Substitutions in a minibinder against an 8-oxo-dGTP diphosphatase

The surface at issue belonged to an 8-oxo-dGTP diphosphatase from Alteromonadales. The binder, a helical protein of 94 residues, covered one of its helices and the neighboring loops, a patch rich in acidic side chains. Nothing was tested at the bench: all structures and effects on binding were computed predictions.

The target sequence: MKRVHVAAGIIINPEHKILLSRRLSHQHQGGKWEFPGGKVEQGETVSEALTRELEEEVNLTIFDCSLFETISFDYPDKQVLLEFMLVTDFSGNANGNEGQEIRWVEVQALNQYEFPAANQPIVTALMQQFS

The starting binder: QQAAEMLQIAAKRLLRRIRRMIRALEDDEDEDDEEEELLRELRRLQRALMRLFRQFVRYERDGNHAKAAEVAVRMLKAMVESRRFLQREQKRLQ

A model of the two together, with the target as the first chain:
């Protein structure tokens, strides 16, 4: 059984806001907010995958990332590993390249946004650590 | 400054072209061995170009023009190779 490996970016700007992306309304869990990212492909490191995904999805070129938190979920047919990476060194102006809404959100305001249940522990941890 | 900006724009355009081809192949549920090999090569090209692009952007931001010039040469070569590959493969797929 192969584990699906996903990298997500917790991108913090100099104003200490975090970049969120809103899932498109016709997608699974549409309308909920998420940290941008995507699948780590065969032959990629987590850093390489996140660099690729953030350039593609939100028009940011990142230069560093560090592990914030890892979450694992087991489904009947697959295992999912989610690695949430802190990003504070980047260039570019964020843009929803896939047509999605993006928003810079204060850490203290994260609890005003609806996330998929899997992401809630990350939101809680961020609010505790960066408040 | 203008040359660096134009190189970045050209690289981003090529990366978007590669991404579109990857997405189209990923949406084809009945991929054969030839399409699977094409997808693998497209992903390799994407990773290589993205790595060089990221290095170039960082060196330019940091004012390290000597290193940026070294990366630009490698980036241009990778872009030429990628364009030739894409042109050949798109003709075969049509």

At the outset, the binder's first helix offered Lys12, Arg19 and Arg23 to the target's Glu55 and Glu56. Its second helix ran from the target's Glu41, past Thr51 and Arg52, to a loop bearing Thr61 and Phe63, and on to Asp89. At each step, a variant carrying one or two substitutions was compared with the parent sequence, meaning the best design up to then.

Step 1. R54M/R61H ranked far worse. The binder's Arg54 had rested against the target's Thr51, Thr61 and Phe63 and hydrogen-bonded to the backbone of Ile62 and Phe63. The binder's Arg61 had lain on that same Phe63 while forming a salt bridge with Asp89. Methionine cannot donate those hydrogen bonds, and histidine is short and mostly neutral. The variant could not be placed reliably on the target, and either substitution may have been responsible.

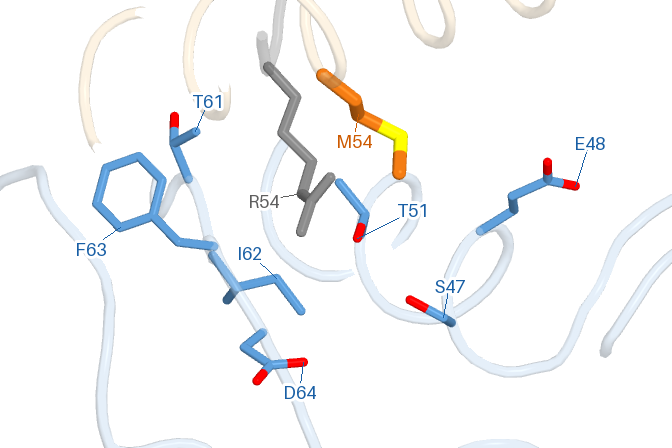
R54M, with the old side chain in gray, the new one in orange, and target residues including Thr51, Thr61, Ile62 and Phe63 in blue. Each close-up shows one of several predicted models, with close polar atoms joined by dashes; a bond that most other predictions lack is treated as absent in the text.

Step 2. E26Q ranked better and became the parent sequence. Glu26, on the binder's first helix, had held a negative charge close to the target's Glu41. Glutamine, similar in size but neutral, hydrogen-bonded to Glu41 instead, so relief of repulsion was a likely explanation. The binder's Arg19 and Arg58 also gained salt bridges, to the target's Glu41 and Asp89 respectively, although its Arg47 left Glu44 and its Arg54 lost the backbone bond to Phe63.

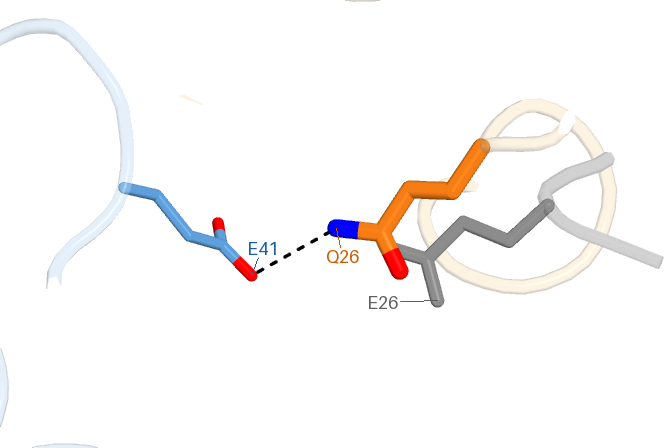
E26Q beside the target's Glu41.

Step 3. With R19K/R40S, the design ranked worse. The binder's Arg19 had bridged the target's Glu41 and Glu56 while lying against the like-charged Arg52. Lysine still touched Glu56 but made its salt bridge to Glu98, and the binder's Arg23 lost its own bridge to Glu56. Binder position 40 had no lasting contact as either arginine or serine. The rearranged charge pairs, or the loss of positive charge near an acidic surface, might have explained the decline.

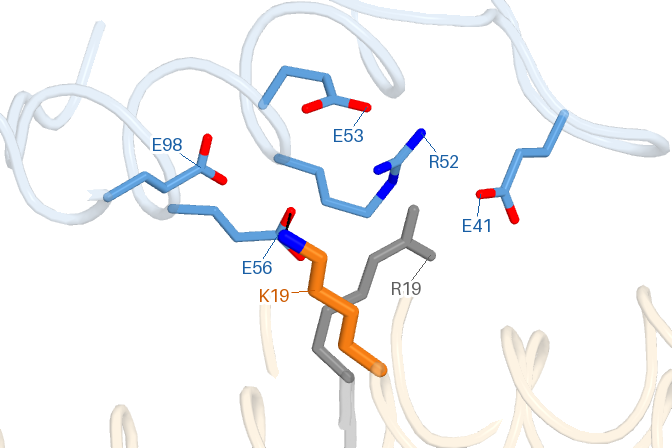
R19K among the target's Glu41, Arg52, Glu56 and Glu98.

Step 4. The pair R54T/R58V ranked far worse, with no dependable placement of the binder. In the parent sequence, Arg54 reached the target's Thr51, Thr61 and Ile62 backbone, while Arg58 leaned on Phe63 and paired with Asp89. Both replacements were short, uncharged and beta-branched, a shape that helices tend to disfavor. Lost reach, lost charge and a less stable second helix were all plausible causes.

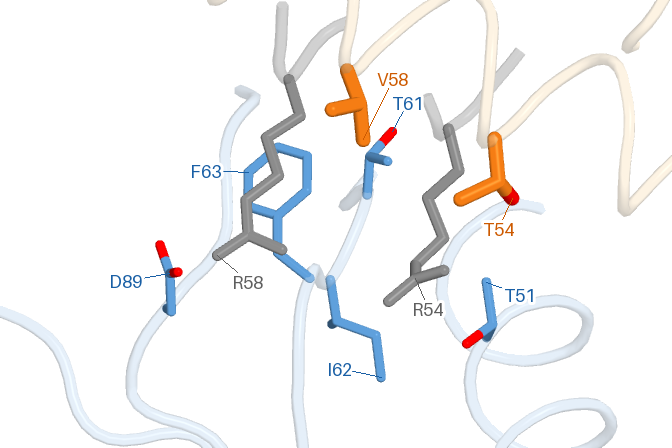
R54T/R58V near the target's Thr51, Thr61, Phe63 and Asp89.

Step 5. R23V left the ranking about where it was, and the parent sequence was kept. Arg23, on the binder's first helix, had formed a salt bridge with the target's Glu56, whereas valine made no consistent contact. That bridge therefore seemed dispensable, perhaps because the binder's Arg19 already paired with the same glutamate.

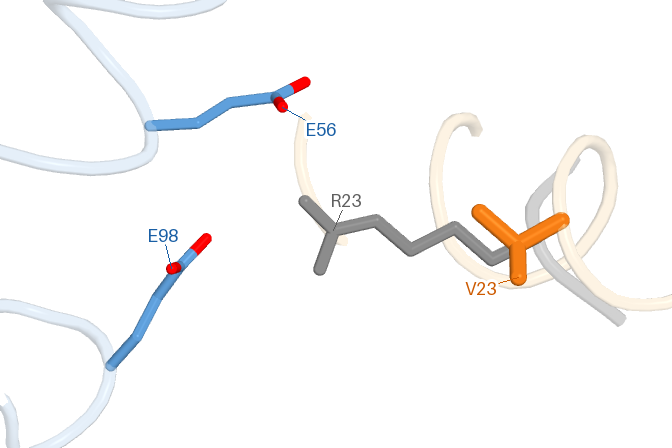
R23V with the target's Glu56 and Glu98.

Step 6. K12R/R61N ranked far worse. The binder's Lys12 had made a salt bridge with the target's Glu55 and a hydrogen bond with Asn59. Arginine kept the charge there, though in a bulkier form. Asparagine at binder position 61 had neither the charge to pair with the target's Asp89 nor the long stem that had covered Phe63. No convincing complex emerged, and suspicion fell on the more drastic R61N without settling the matter.

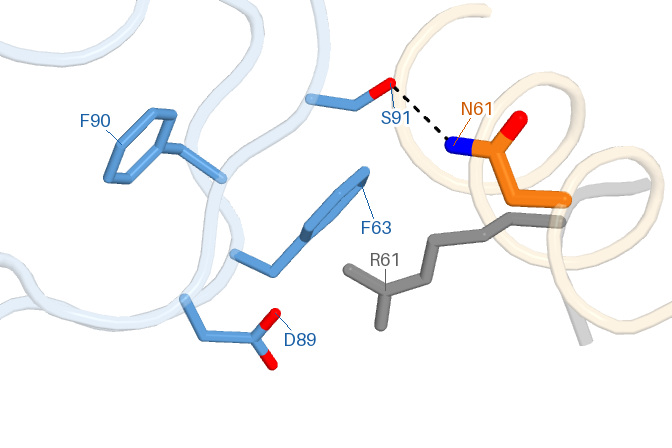
R61N near the target's Phe63, Asp89, Phe90 and Ser91.

Step 7. R47H/R54L also ranked far worse, and the binder's position became uncertain. Its Arg47 had rested against the target's Glu48, where histidine would offer less reach and little charge. Leucine at binder position 54 could supply nonpolar surface to the target's Thr51 and Thr61, but no side-chain hydrogen bond to the Ile62 backbone. The two effects could not be separated.

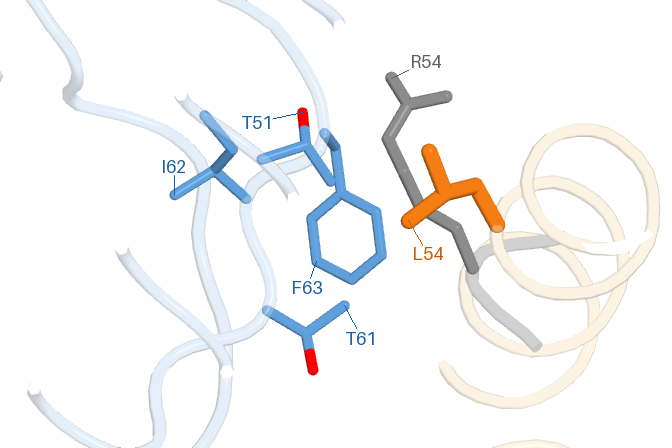
R54L facing the target's Thr51, Thr61, Ile62 and Phe63.

Step 8. On its own, R54H ranked worse. Histidine kept the hydrogen bond to the target's Ile62 backbone, but lay against Phe63 rather than the two threonines. Elsewhere, the binder's Arg19 parted from the target's Arg52, its Met50 from Thr51, and its Arg58 from Asp89. Keeping the backbone bond was evidently not enough, possibly because the ring changed how the helix was seated.

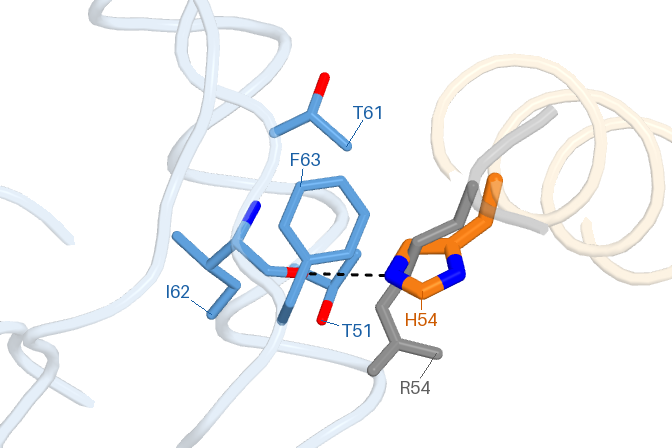
R54H with the target's Thr51, Thr61, Ile62 and Phe63.

Step 9. R43H/R54P ranked better, and both substitutions entered the parent sequence. The binder's Arg43 had only grazed the target's Glu41 and Gln42, whereas histidine hydrogen-bonded to Glu41. Proline at binder position 54 gave up the backbone bond and touched only the target's Thr61. Proline usually strains a helix, and the contacts did not fully explain the gain. Its compact ring may have suited a close approach to the loop, or His43 may have supplied the benefit. Either way, arginine was not essential at position 54.

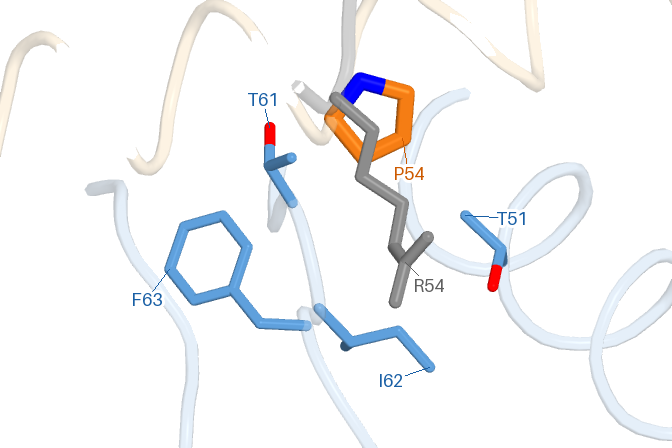
R54P with the target's Thr51, Thr61, Ile62 and Phe63.

Step 10. For R19F/R61Y, the result was a far worse ranking and no trustworthy arrangement of the complex. The binder's Arg19 had paired with the target's Glu41 and Glu56, and its Arg61 with Asp89. Tyrosine could in principle have stacked on the target's Phe63, but neither aromatic ring could replace a salt bridge. Removing positive charge from both helices probably suited this acidic surface poorly.

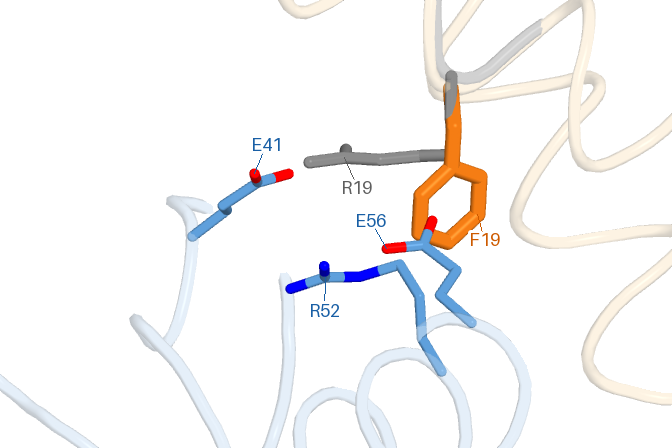
R19F, laid onto the earlier design's pose, near the target's Glu41, Arg52 and Glu56.

Step 11. H65P made no appreciable difference to the ranking and was not kept. The position lay on the binder's third helix, and neither histidine nor proline engaged the target consistently, which fitted the neutral result.

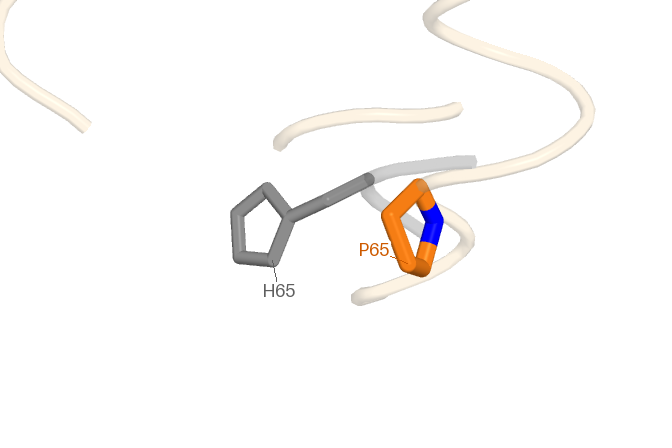
H65P, with no target residue close enough to be drawn.

Step 12. R19K/R47Y ranked far worse. The binder's Lys19 again traded arginine's bridges to the target's Glu41 and Glu56 for one to Glu98. Its Arg47 had merely brushed the target's Gln42 and Gly43, while tyrosine settled against Glu44. New salt bridges even joined the binder's Arg23 and Arg51 to the target's Glu98 and Glu48, respectively. The contacts thus explained little, although a bulky neutral ring may have suited that acidic loop less than arginine did.

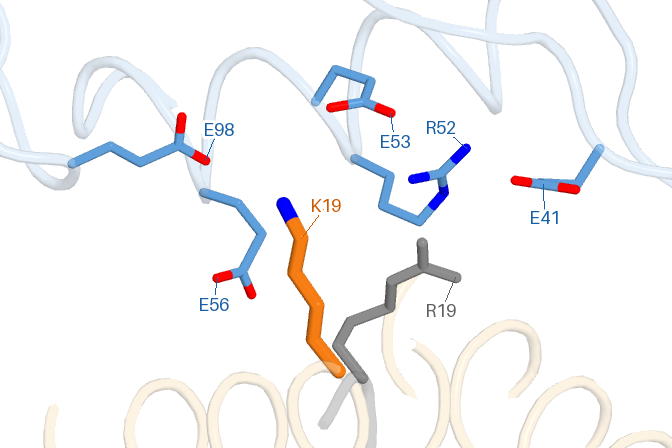
R19K near the target's Glu41, Arg52, Glu56 and Glu98.

Step 13. R19K/K91P ranked about level with the parent sequence, which stayed in place. This time the binder's Lys19 bridged both Glu56 and Glu98 of the target, and its Gln46 gained a hydrogen bond to Glu56. These may have offset the lost bridge to Glu41. Position 91, on the binder's third helix, had no steady contact before or after.

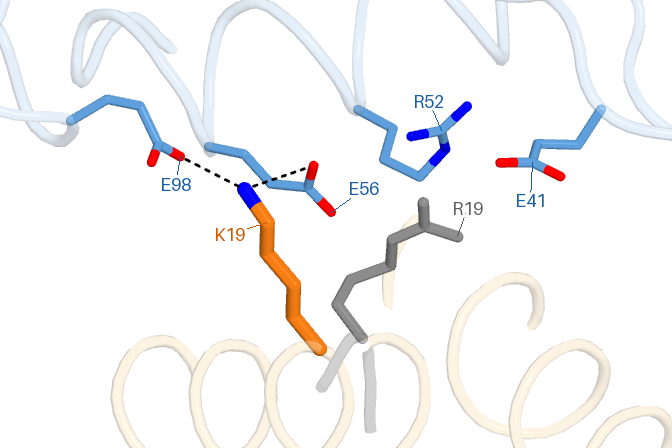
R19K with the target's Glu41, Arg52, Glu56 and Glu98.

Step 14. Q46K/R61K ranked far worse, leaving the binder without a well-defined position. Its Gln46 had lain against the target's Arg52, so lysine there risked repulsion. Lysine at binder position 61 kept the charge for the target's Asp89 but lacked arginine's flat guanidinium group, which suits aromatic rings such as that of Phe63. Every variant that replaced Arg61 had fared this badly, though always with a second substitution present.

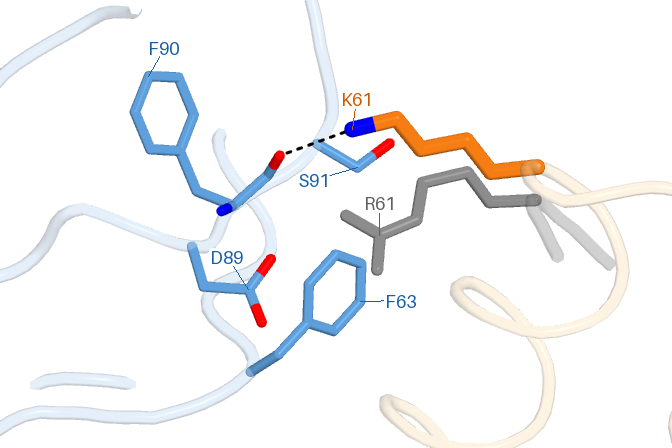
R61K near the target's Phe63, Asp89, Phe90 and Ser91.

Step 15. R19K alone ranked about the same and was not adopted. The binder's lysine left the target's Glu41 and Arg52 and bridged Glu56 and Glu98. The binder's Arg23 also reached Glu98, its Gln46 bonded to Glu56, and its Met50 touched Arg52. This apparently even exchange pointed to R47Y as the source of the drop in step 12. It also cast suspicion on R40S in step 3, although the parent sequence had differed then.

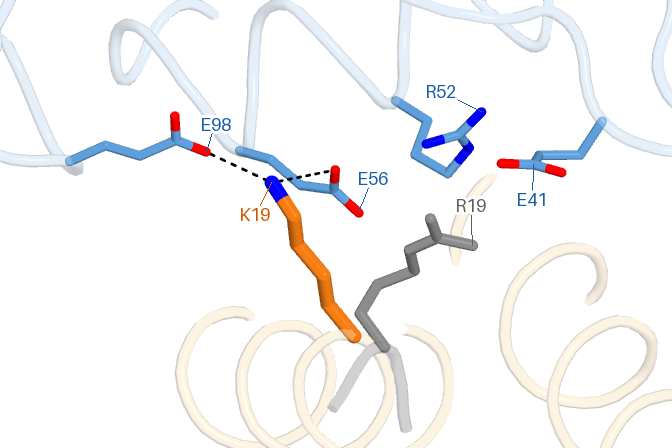
R19K and the target's Glu41, Arg52, Glu56 and Glu98.

Step 16. R19K/M50Y ranked better, and both substitutions were kept. The binder's Lys19 and Gln46 made the same contacts as in step 15. On its second helix, Met50 had touched the target's Thr51, whereas tyrosine lay against Arg52 and Glu55. Because R19K alone had been neutral, the gain could be attributed to adding M50Y. The broad ring plausibly covered the stems of those charged side chains and interacted favorably with the arginine's positive charge.

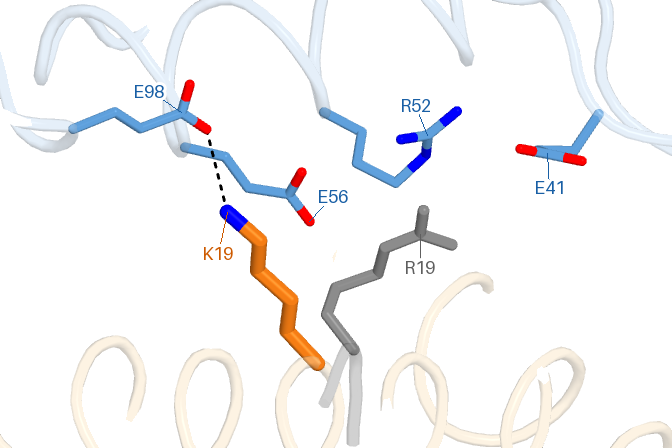
R19K beside the target's Glu41, Arg52, Glu56 and Glu98.

The best design overall carried R19K/E26Q/R43H/M50Y/R54P. It ranked far better than the starting binder, and its interface was predicted with confidence.

Its sequence: QQAAEMLQIAAKRLLRRIKRMIRALQDDEDEDDEEEELLRELHRLQRALYRLFPQFVRYERDGNHAKAAEVAVRMLKAMVESRRFLQREQKRLQ

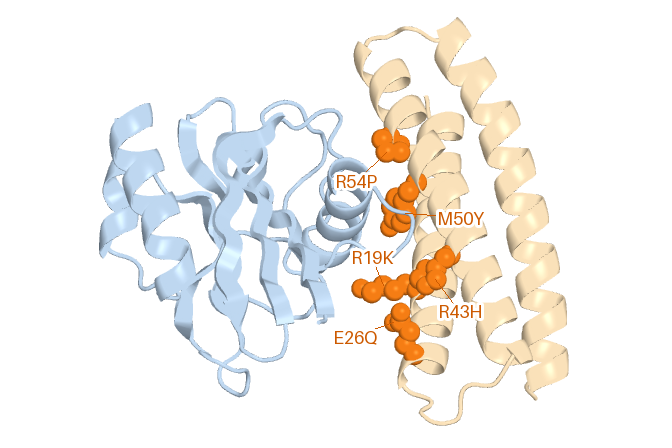
The whole final complex, with the target in pale blue, the binder in pale orange, and the side chains that differ from the start as orange spheres.

What did this target want from a binder? The predictions favored positive side chains on the first helix: Lys12 for the target's Glu55 and Asn59, and lysine or arginine at position 19 for Glu56 and a nearby glutamate. The binder's Arg23 appeared optional. Along the second helix, they favored neutral Gln46 by the target's Arg52 and Glu56, and aromatic Tyr50 over Arg52 and Glu55. The binder's Phe53, Pro54 and Val57 formed a nonpolar patch on the target's Thr61, while its Arg58 and Arg61 each combined contact with Phe63 and a salt bridge to Asp89. Pro54 was supported only together with His43, and Phe53 and Val57 were never varied.

The predictions argued against an acidic side chain at binder position 26, even though the hydrogen bonds from Gln26 and His43 to the target's Glu41 did not persist in the final model. They also disfavored tyrosine at binder position 47, histidine at 54 and, on the evidence of paired substitutions only, giving up the arginines at 58 and 61.